Questions to Put to a Nanobody on a Helical Surface

A methionine stands out on this target: its long, flexible, greasy side chain lies on a helix where a binder can reach it, with charged residues close by. The target is a periplasmic protein from Roseimaritima, and the sequence shown may be one domain of it. The binder is a nanobody, a single antibody domain that reaches its target through three loops, CDR1, CDR2 and CDR3. Every structure here is a computed model, and every verdict on binding is inferred from such models, with nothing measured.

Target sequence: MPQLSLDECVSASLLRVCGADVVRDVRCESHEGKVTLTGSVSNREDLAMCGTVARTVPNVRSVDNQLTVADEA

Starting nanobody sequence: EVQLVESGGGLVQAGGSLGLSCSASGLTSSILINGWYRQAPGKQREFVARIMDGGYTRYADTVKGRFTISRDNAKNTVYLQMNSLKPEDTAVYYCSSFVSSGNLYWGQGTLVTVSS

Predicted structure:
């Protein structure tokens, strides 16, 4: 049976919970249960939300939240 | 099982105020994020406001300064106070709860109609 990779699972959860507008410039990579979020979001609250949501995904051991806040657009 | 129930919707004149509430029951995990969304006829559901389990809030630009989200943790209830209402705020308003298990729950919606 097909299985999503961890980074695919995290990306799917981010899209479902945060919405496409929030995550359109967010990239996700995983290695050995560590998930790294890169890219940009519009504000600090969205940055925090992405980290929180990523930590809820099964098999995520840690989240390295490297997101930046884009200047207000 | 898990059930979110919105209340407080109705008909209100432009410039008026309305308070919505959303009560959650049946939860077995802690709530991390509560949100309010709305959907006008023929439009996609749009974000209105959210509050995180640290008390941080965020609002859509179209409602900033007019709407306030809050929550009562003891009651598992989230509120949306809507002031200075405009006809373009007319929509079905939905609450959501995102919990520590990774599940996202939605209410069935409450209609808010703002007449000019």
């Amino acid at each position: 049976m097909p299985q999503l990779s961890l980074d695919e699972c995290v990306s799917a959860s981010l899209l479902r919970v945060c919405g496409a507008d929030v995550v359109r410039d967010v990239r996700c990579e995983s290695h050995e249960g560590k998930v790294t979020l890169t890219g940009s979001v519009s504000n600090r609250e969205d940055l925090a939300m992405c980290g929180t949501v990523a930590r809820t995904v099964p098999n995520v051991r840690s989240v390295d939240n490297q997101l930046t806040v884009a200047d207000e657009a | 099982e898990v059930q979110l129930v919105e209340s407080g919707g109705g008909l209100v004149q432009a410039g008026g105020s309305l308070g919505l509430s959303c009560s959650a029951s049946g939860l077995t995990s802690s709530i991390l994020i509560n949100g309010w969304y709305r959907q006008a006829p023929g439009k996609q559901r749009e974000f209105v406001a959210r509050i995180m389990d640290g008390g941080y809030t965020r609002y859509a630009d179209t409602v900033k300064g007019r709407f306030t989200i809050s929550r009562d943790n003891a009651k598992n209830t989230v509120y949306l106070q809507m002031n200075s209402l405009k006809p373009e705020d007319t929509a079905v308003y939905y609450c959501s709860s995102f919990v520590s298990s990774g599940n996202l729950y939605w209410g069935q919606g409450t209609l808010v109609t703002v007449s000019s």

Residues are numbered sequentially along each chain as shown. The methionine is the target's Met49. In the starting model, three nanobody residues rest against it: Ile33 from CDR1, and Arg50 and Met52 from CDR2. Leu32 lies on the target's Thr52, and Tyr56 on its Glu45. Arg58 pairs its charge with the target's Asp46. From CDR3, Phe98 reaches the target's Val17, Val53 and Thr56, while Leu104 lies on its Arg16. This starting nanobody is the first parent sequence, and each mutant is compared with the parent sequence of its moment.

Q: Phe98 sits in CDR3, its aromatic ring against the target's Val17, Val53 and Thr56. What happens with the replacement F98L, which keeps the grease but gives up the ring?

A: The mutant is predicted to bind much worse, and the parent sequence stays. The model no longer places Leu98 reliably against the target. Probably the smaller side chain cannot cover what the broad ring covers.

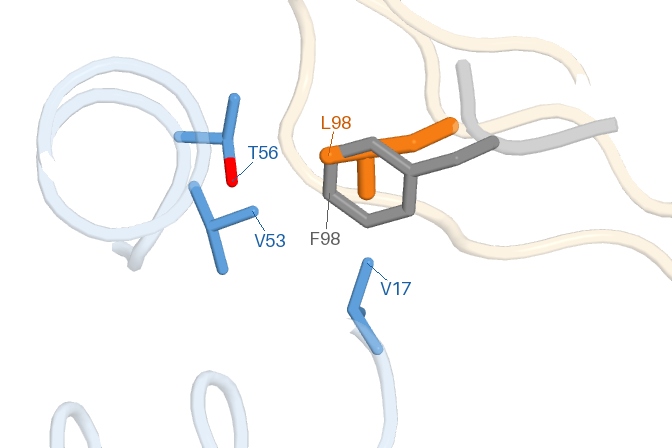
Close-up of F98L, with the old side chain in gray, the new one in orange, and the target's Val17, Val53 and Thr56 in blue. These views use one predicted model apiece and draw its polar contacts as dashes; a bond that most other predictions lack is treated as absent in the text.

Q: Ser101, also in CDR3, only grazes the target's Thr56. Does the replacement S101I, which swaps a small polar residue for a larger greasy one, win more contact there?

A: Predicted affinity is lower, so the parent sequence is unchanged. Ile101 makes no lasting contact with the target. The added grease seems to find no partner, which may be why it does not pay.

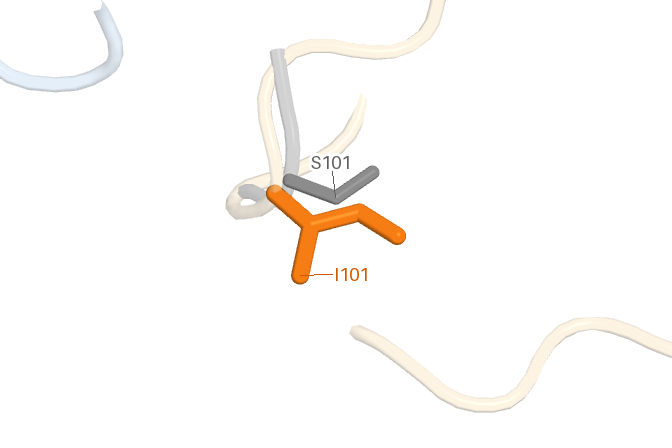
Close-up of S101I, with no target residue close enough to be drawn.

Q: Met52 in CDR2 lies against the target's Met49, one flexible greasy chain on another. Can the replacement M52T, shorter and partly polar, do the same job?

A: This mutant is predicted to bind worse and is not kept. Thr52 merely brushes the target's Met49, and the nanobody's Leu32 also loses its hold on the target's Thr52. A likely reason is that threonine offers too little greasy surface to a methionine.

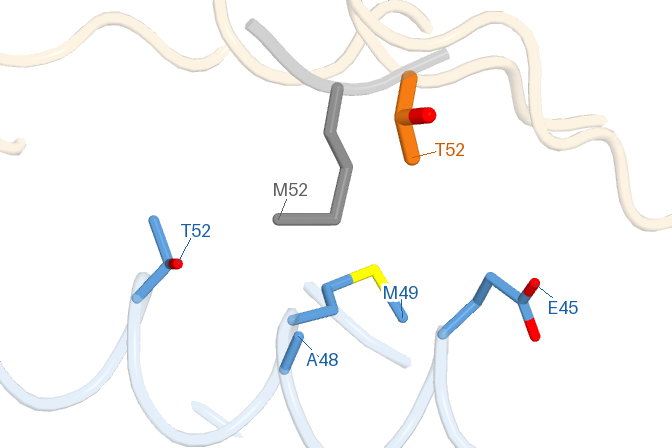
Close-up of M52T beside the target's Glu45, Ala48, Met49 and Thr52.

Q: Back to Phe98, on the target's Val17, Val53 and Thr56. If leucine is one greasy stand-in, is the branched one, in the replacement F98I, any different?

A: Predicted affinity is again much lower, and the parent sequence holds. Ile98 has no trustworthy placement on the target. Like leucine, isoleucine is greasy but lacks the flat ring, which suggests that grease alone is not enough here.

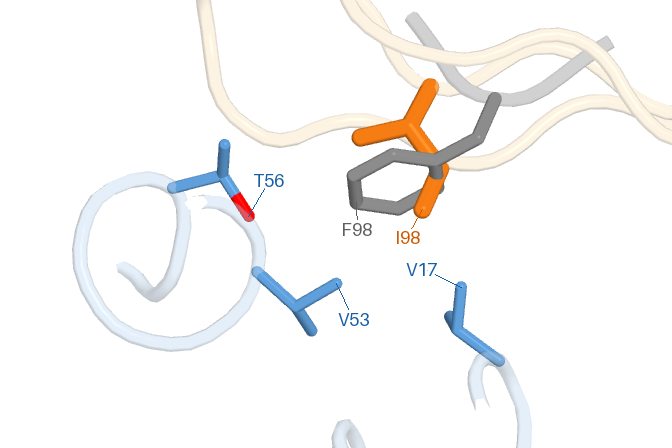
Close-up of F98I beside the target's Val17, Val53 and Thr56.

Q: Leu32 in CDR1 rests on the target's Thr52. Since that neighbor is a threonine, would the replacement L32T, threonine facing threonine, suit it?

A: The model expects much weaker binding, and the mutant is set aside. Thr32 is left without a dependable position at the interface. Probably the loss of greasy bulk costs more than the new hydroxyl returns.

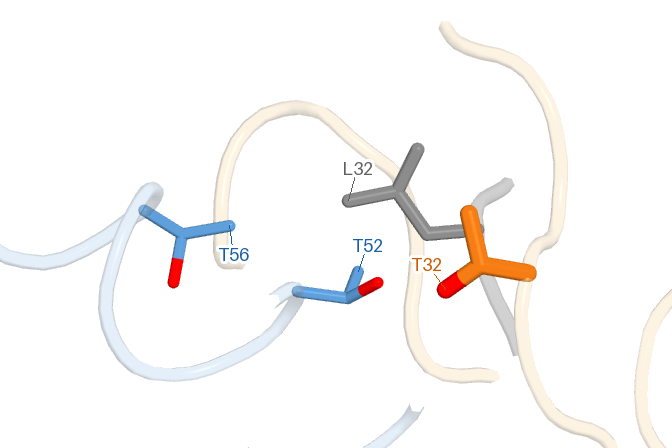
Close-up of L32T beside the target's Thr52 and Thr56.

Q: One more greasy candidate for Phe98, which still covers the target's Val17, Val53 and Thr56: the replacement F98M. Is a long, flexible chain a fair substitute for a ring?

A: It is predicted to bind much worse, so the parent sequence remains. Met98 cannot be placed with confidence either. Length does not rescue the position, which fits the idea that the aromatic ring itself matters.

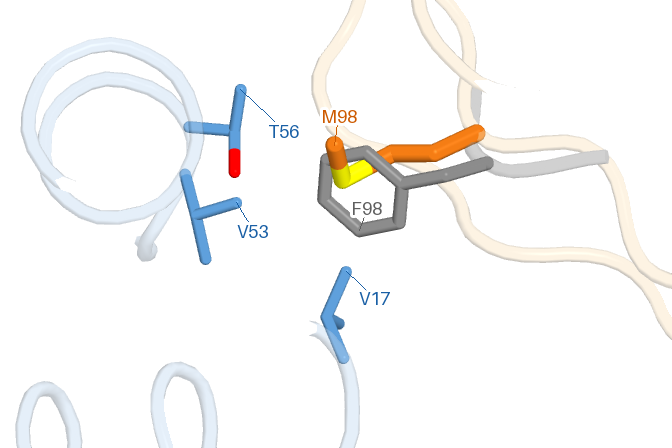
Close-up of F98M beside the target's Val17, Val53 and Thr56.

Q: Arg58 in CDR2 lies against the target's Asp46 and forms a salt bridge with it. What does the replacement R58S, which removes the positive charge and most of the side chain, do?

A: The mutant is predicted to bind better, and it becomes the new parent sequence. Ser58 only skims the target's Asp46, so the contacts do not explain the gain. One possibility is that the salt bridge earns little once both charges have paid to shed their water.

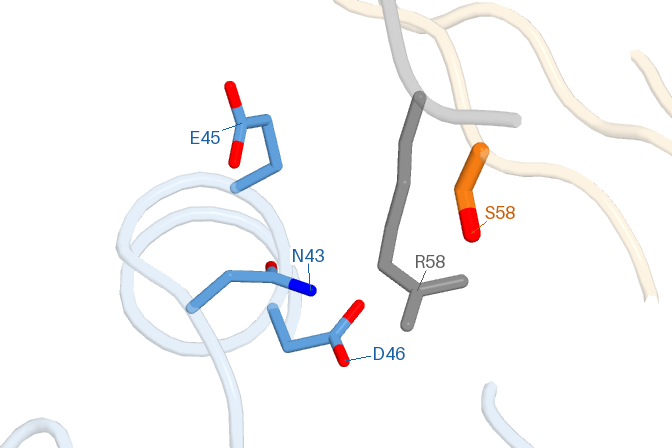
Close-up of R58S beside the target's Asn43, Glu45 and Asp46.

Q: With Ser58 now in the parent sequence, Phe98 still rests on the target's Val17, Val53 and Thr56. Does the replacement F98L fare differently in this new setting?

A: Predicted affinity is much lower here too, and the parent sequence is kept. Leu98 again has no reliable placement. The change at position 58 does not make up for the missing ring, as far as the model can tell.

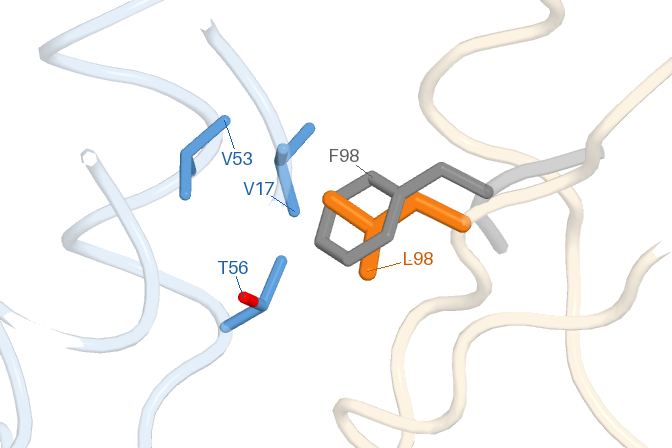
Close-up of F98L, made in the parent sequence with Ser58, beside the target's Val17, Val53 and Thr56.

Q: In the current parent sequence, Met52 touches the target's Glu45 and Met49. Is the replacement M52L, greasy but more compact, as good a neighbor?

A: It is predicted to bind about equally well, and with no gain to carry forward, Met52 stays. Leu52 keeps its place on the target's Met49 and touches Ala48 instead of Glu45. Both side chains are greasy and of similar size, which probably explains the tie.

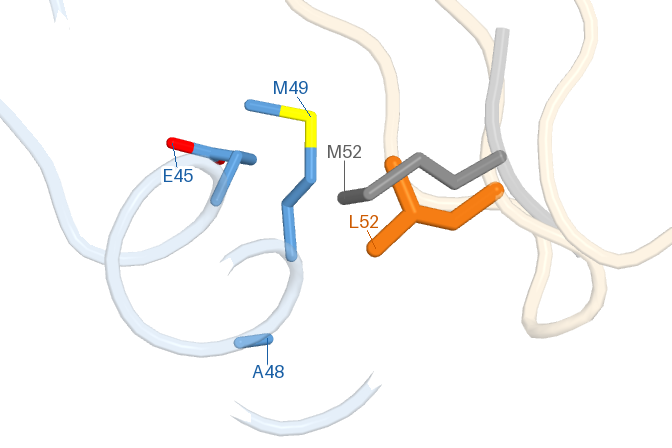
Close-up of M52L beside the target's Glu45, Ala48 and Met49.

Q: Thr57 in CDR2 just grazes the target's Glu45. What can the replacement T57L, a greasy side chain near an acid, achieve?

A: Predicted affinity is higher, and Leu57 joins the parent sequence. Leu57 itself still only grazes Glu45. Its neighbors shift: Tyr56 now also rests on the target's Ala48 and Ser58 on its Glu45, while Leu104 loosens from Arg16. The benefit may therefore be indirect, but these contacts do not settle the matter.

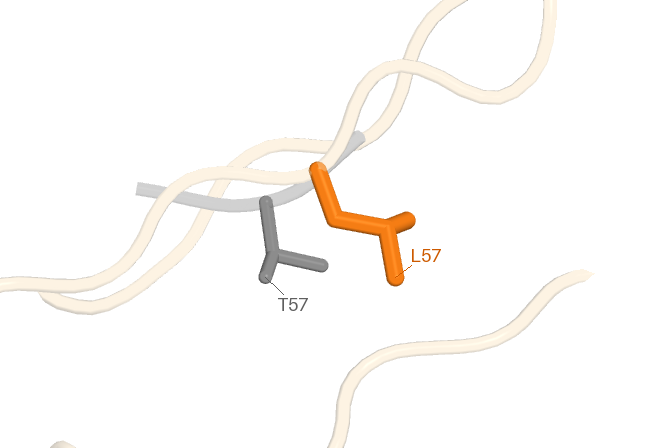
Close-up of T57L, with no target residue close enough to be drawn.

Q: Leu104 in CDR3 now lightly touches the target's Arg16 and Val17. What if it becomes charged and able to form hydrogen bonds, through the replacement L104R?

A: The mutant is predicted to bind much worse and goes no further. Arg104 does gain hydrogen bonds from its side chain to the backbone of the target's Arg16 and Val17, while Ser58 loses its contact with Glu45. A plausible cost is the repulsion between two positive charges, Arg104 and the target's Arg16.

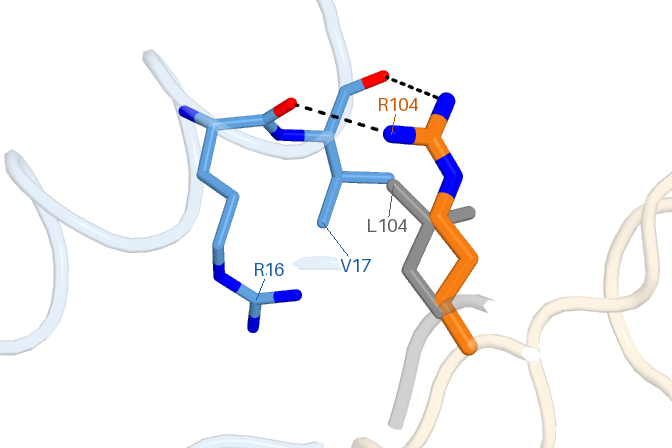
Close-up of L104R beside the target's Arg16 and Val17.

Q: Tyr56 in CDR2 lies on the target's Glu45 and Ala48. Does it need its ring and hydroxyl, or will the replacement Y56L serve?

A: Little changes: predicted affinity is about the same, and the parent sequence keeps Tyr56. Leu56 touches Glu45 and Ala48 only lightly, and Ser58 lets go of Glu45. The smaller side chain explains the thinner contact, and the model seems to assign that contact little weight.

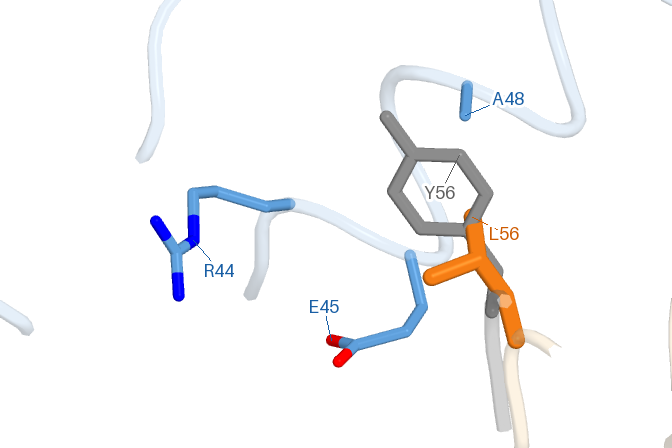
Close-up of Y56L beside the target's Arg44, Glu45 and Ala48.

Q: Gly102 in CDR3 has no side chain and scarcely meets the target's Arg16 and Thr56. What does the replacement G102N, a compact polar amide, bring?

A: This one is predicted to bind better, and it becomes the parent sequence. The side chain of Asn102 forms hydrogen bonds with the target's Ser13, Arg16 and Thr56, and its backbone forms another with Arg16. It also rests against Thr56 and Pro58. The likely reason is that a polar group now meets polar partners where glycine had nothing to offer.

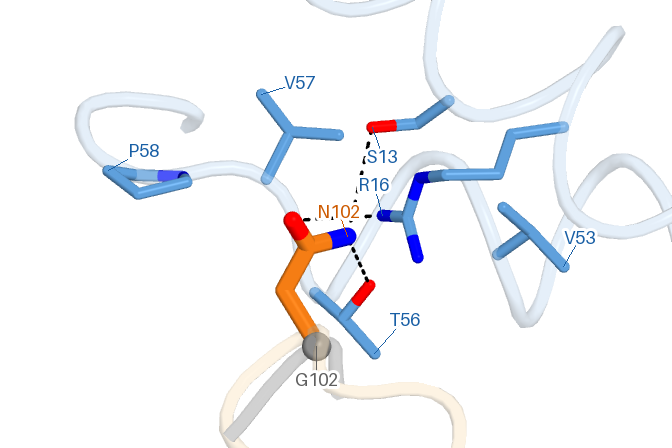
Close-up of G102N beside the target's Ser13, Arg16, Val53, Thr56, Val57 and Pro58.

Q: Leu104 still makes only light contact with the target's Arg16 and Val17. Would the larger aromatic side chain of the replacement L104F hold on more firmly?

A: It is predicted to bind worse, so Leu104 stays in the parent sequence. Phe104 does settle against the target's Val17, so the contact list does not account for the loss. The ring may simply be too bulky for this spot.

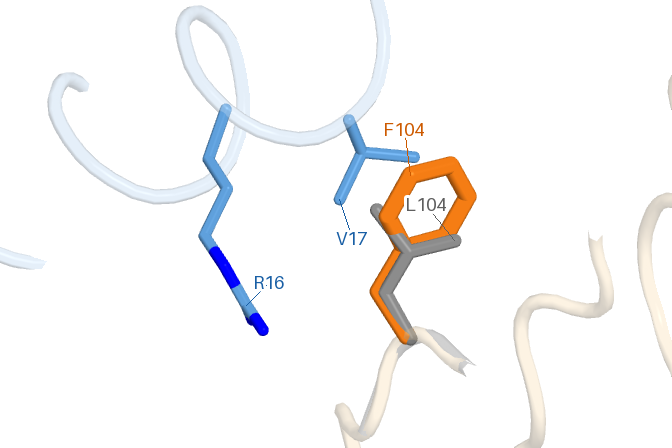
Close-up of L104F beside the target's Arg16 and Val17.

Q: Asn102 bonds to the target's Ser13, Arg16 and Thr56 and touches Pro58. The replacement N102Q keeps the same amide on a chain one carbon longer. Is that still as good?

A: Predicted affinity is much lower, and Asn102 is retained. Yet Gln102 keeps every one of those hydrogen bonds and adds a contact with the target's Val57, so the contacts offer no explanation. Perhaps the longer, more flexible chain costs more to hold in place.

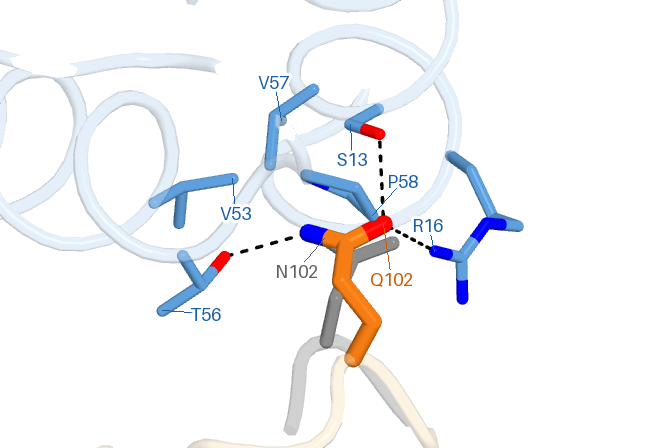
Close-up of N102Q beside the target's Ser13, Arg16, Val53, Thr56, Val57 and Pro58.

Q: Ser58 now lightly touches the target's Glu45. Can the replacement S58Y, with a large ring and a hydroxyl, make more of the position?

A: The mutant is predicted to bind worse, and the parent sequence stands. Tyr58 gains a hydrogen bond to the target's Asn43 and rests on Asn43 and Glu45, while Arg50 gains a salt bridge with Asp46. These additions do not explain the drop; the bulk of tyrosine may be poorly tolerated here.

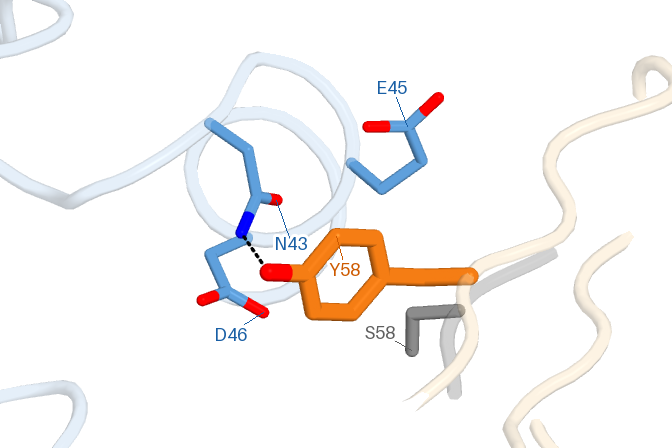
Close-up of S58Y beside the target's Asn43, Glu45 and Asp46.

The best design is therefore the last parent sequence, which carries R58S, T57L and G102N. It is predicted to bind far better than the starting nanobody, and its modelled interface is a confident one.

Final nanobody sequence: EVQLVESGGGLVQAGGSLGLSCSASGLTSSILINGWYRQAPGKQREFVARIMDGGYLSYADTVKGRFTISRDNAKNTVYLQMNSLKPEDTAVYYCSSFVSSNNLYWGQGTLVTVSS

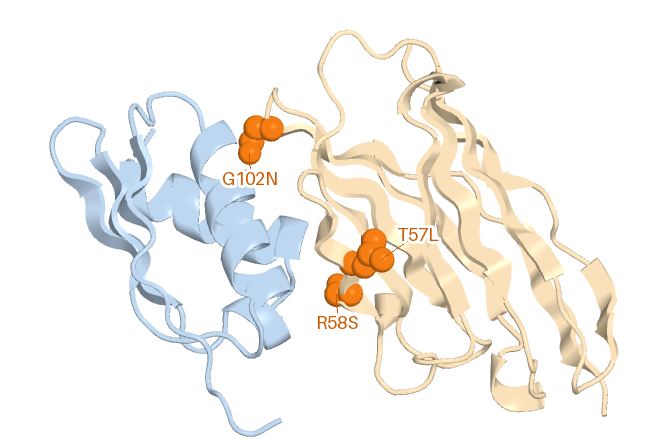
The whole final complex, with the target in pale blue, the nanobody in pale orange, and the side chains that differ from the start as orange spheres.

What does this target want from a binder? The predictions favor a greasy core with a few well-placed polar contacts. Position 98 calls for phenylalanine over the target's Val17, Val53 and Thr56, since leucine, isoleucine and methionine all fall far short. Position 32 favors leucine over threonine on the target's Thr52. Position 52 wants a greasy chain of good length against Met49, where methionine and leucine do equally well and threonine does not. Position 56 is more forgiving, accepting tyrosine or leucine.

At position 102, asparagine is favored over both glycine and the longer glutamine, so the right bonds alone are no guarantee. Position 58 favors small serine over arginine or tyrosine, even though both larger residues make more contact. Leucine is preferred to threonine at 57, for reasons that remain unclear. At 104, leucine is better kept than exchanged for phenylalanine or, worse still, for an arginine facing the target's Arg16. Isoleucine at 101 is best avoided. Ile33 and Arg50 also touch Met49, but neither is varied, so their importance stays open.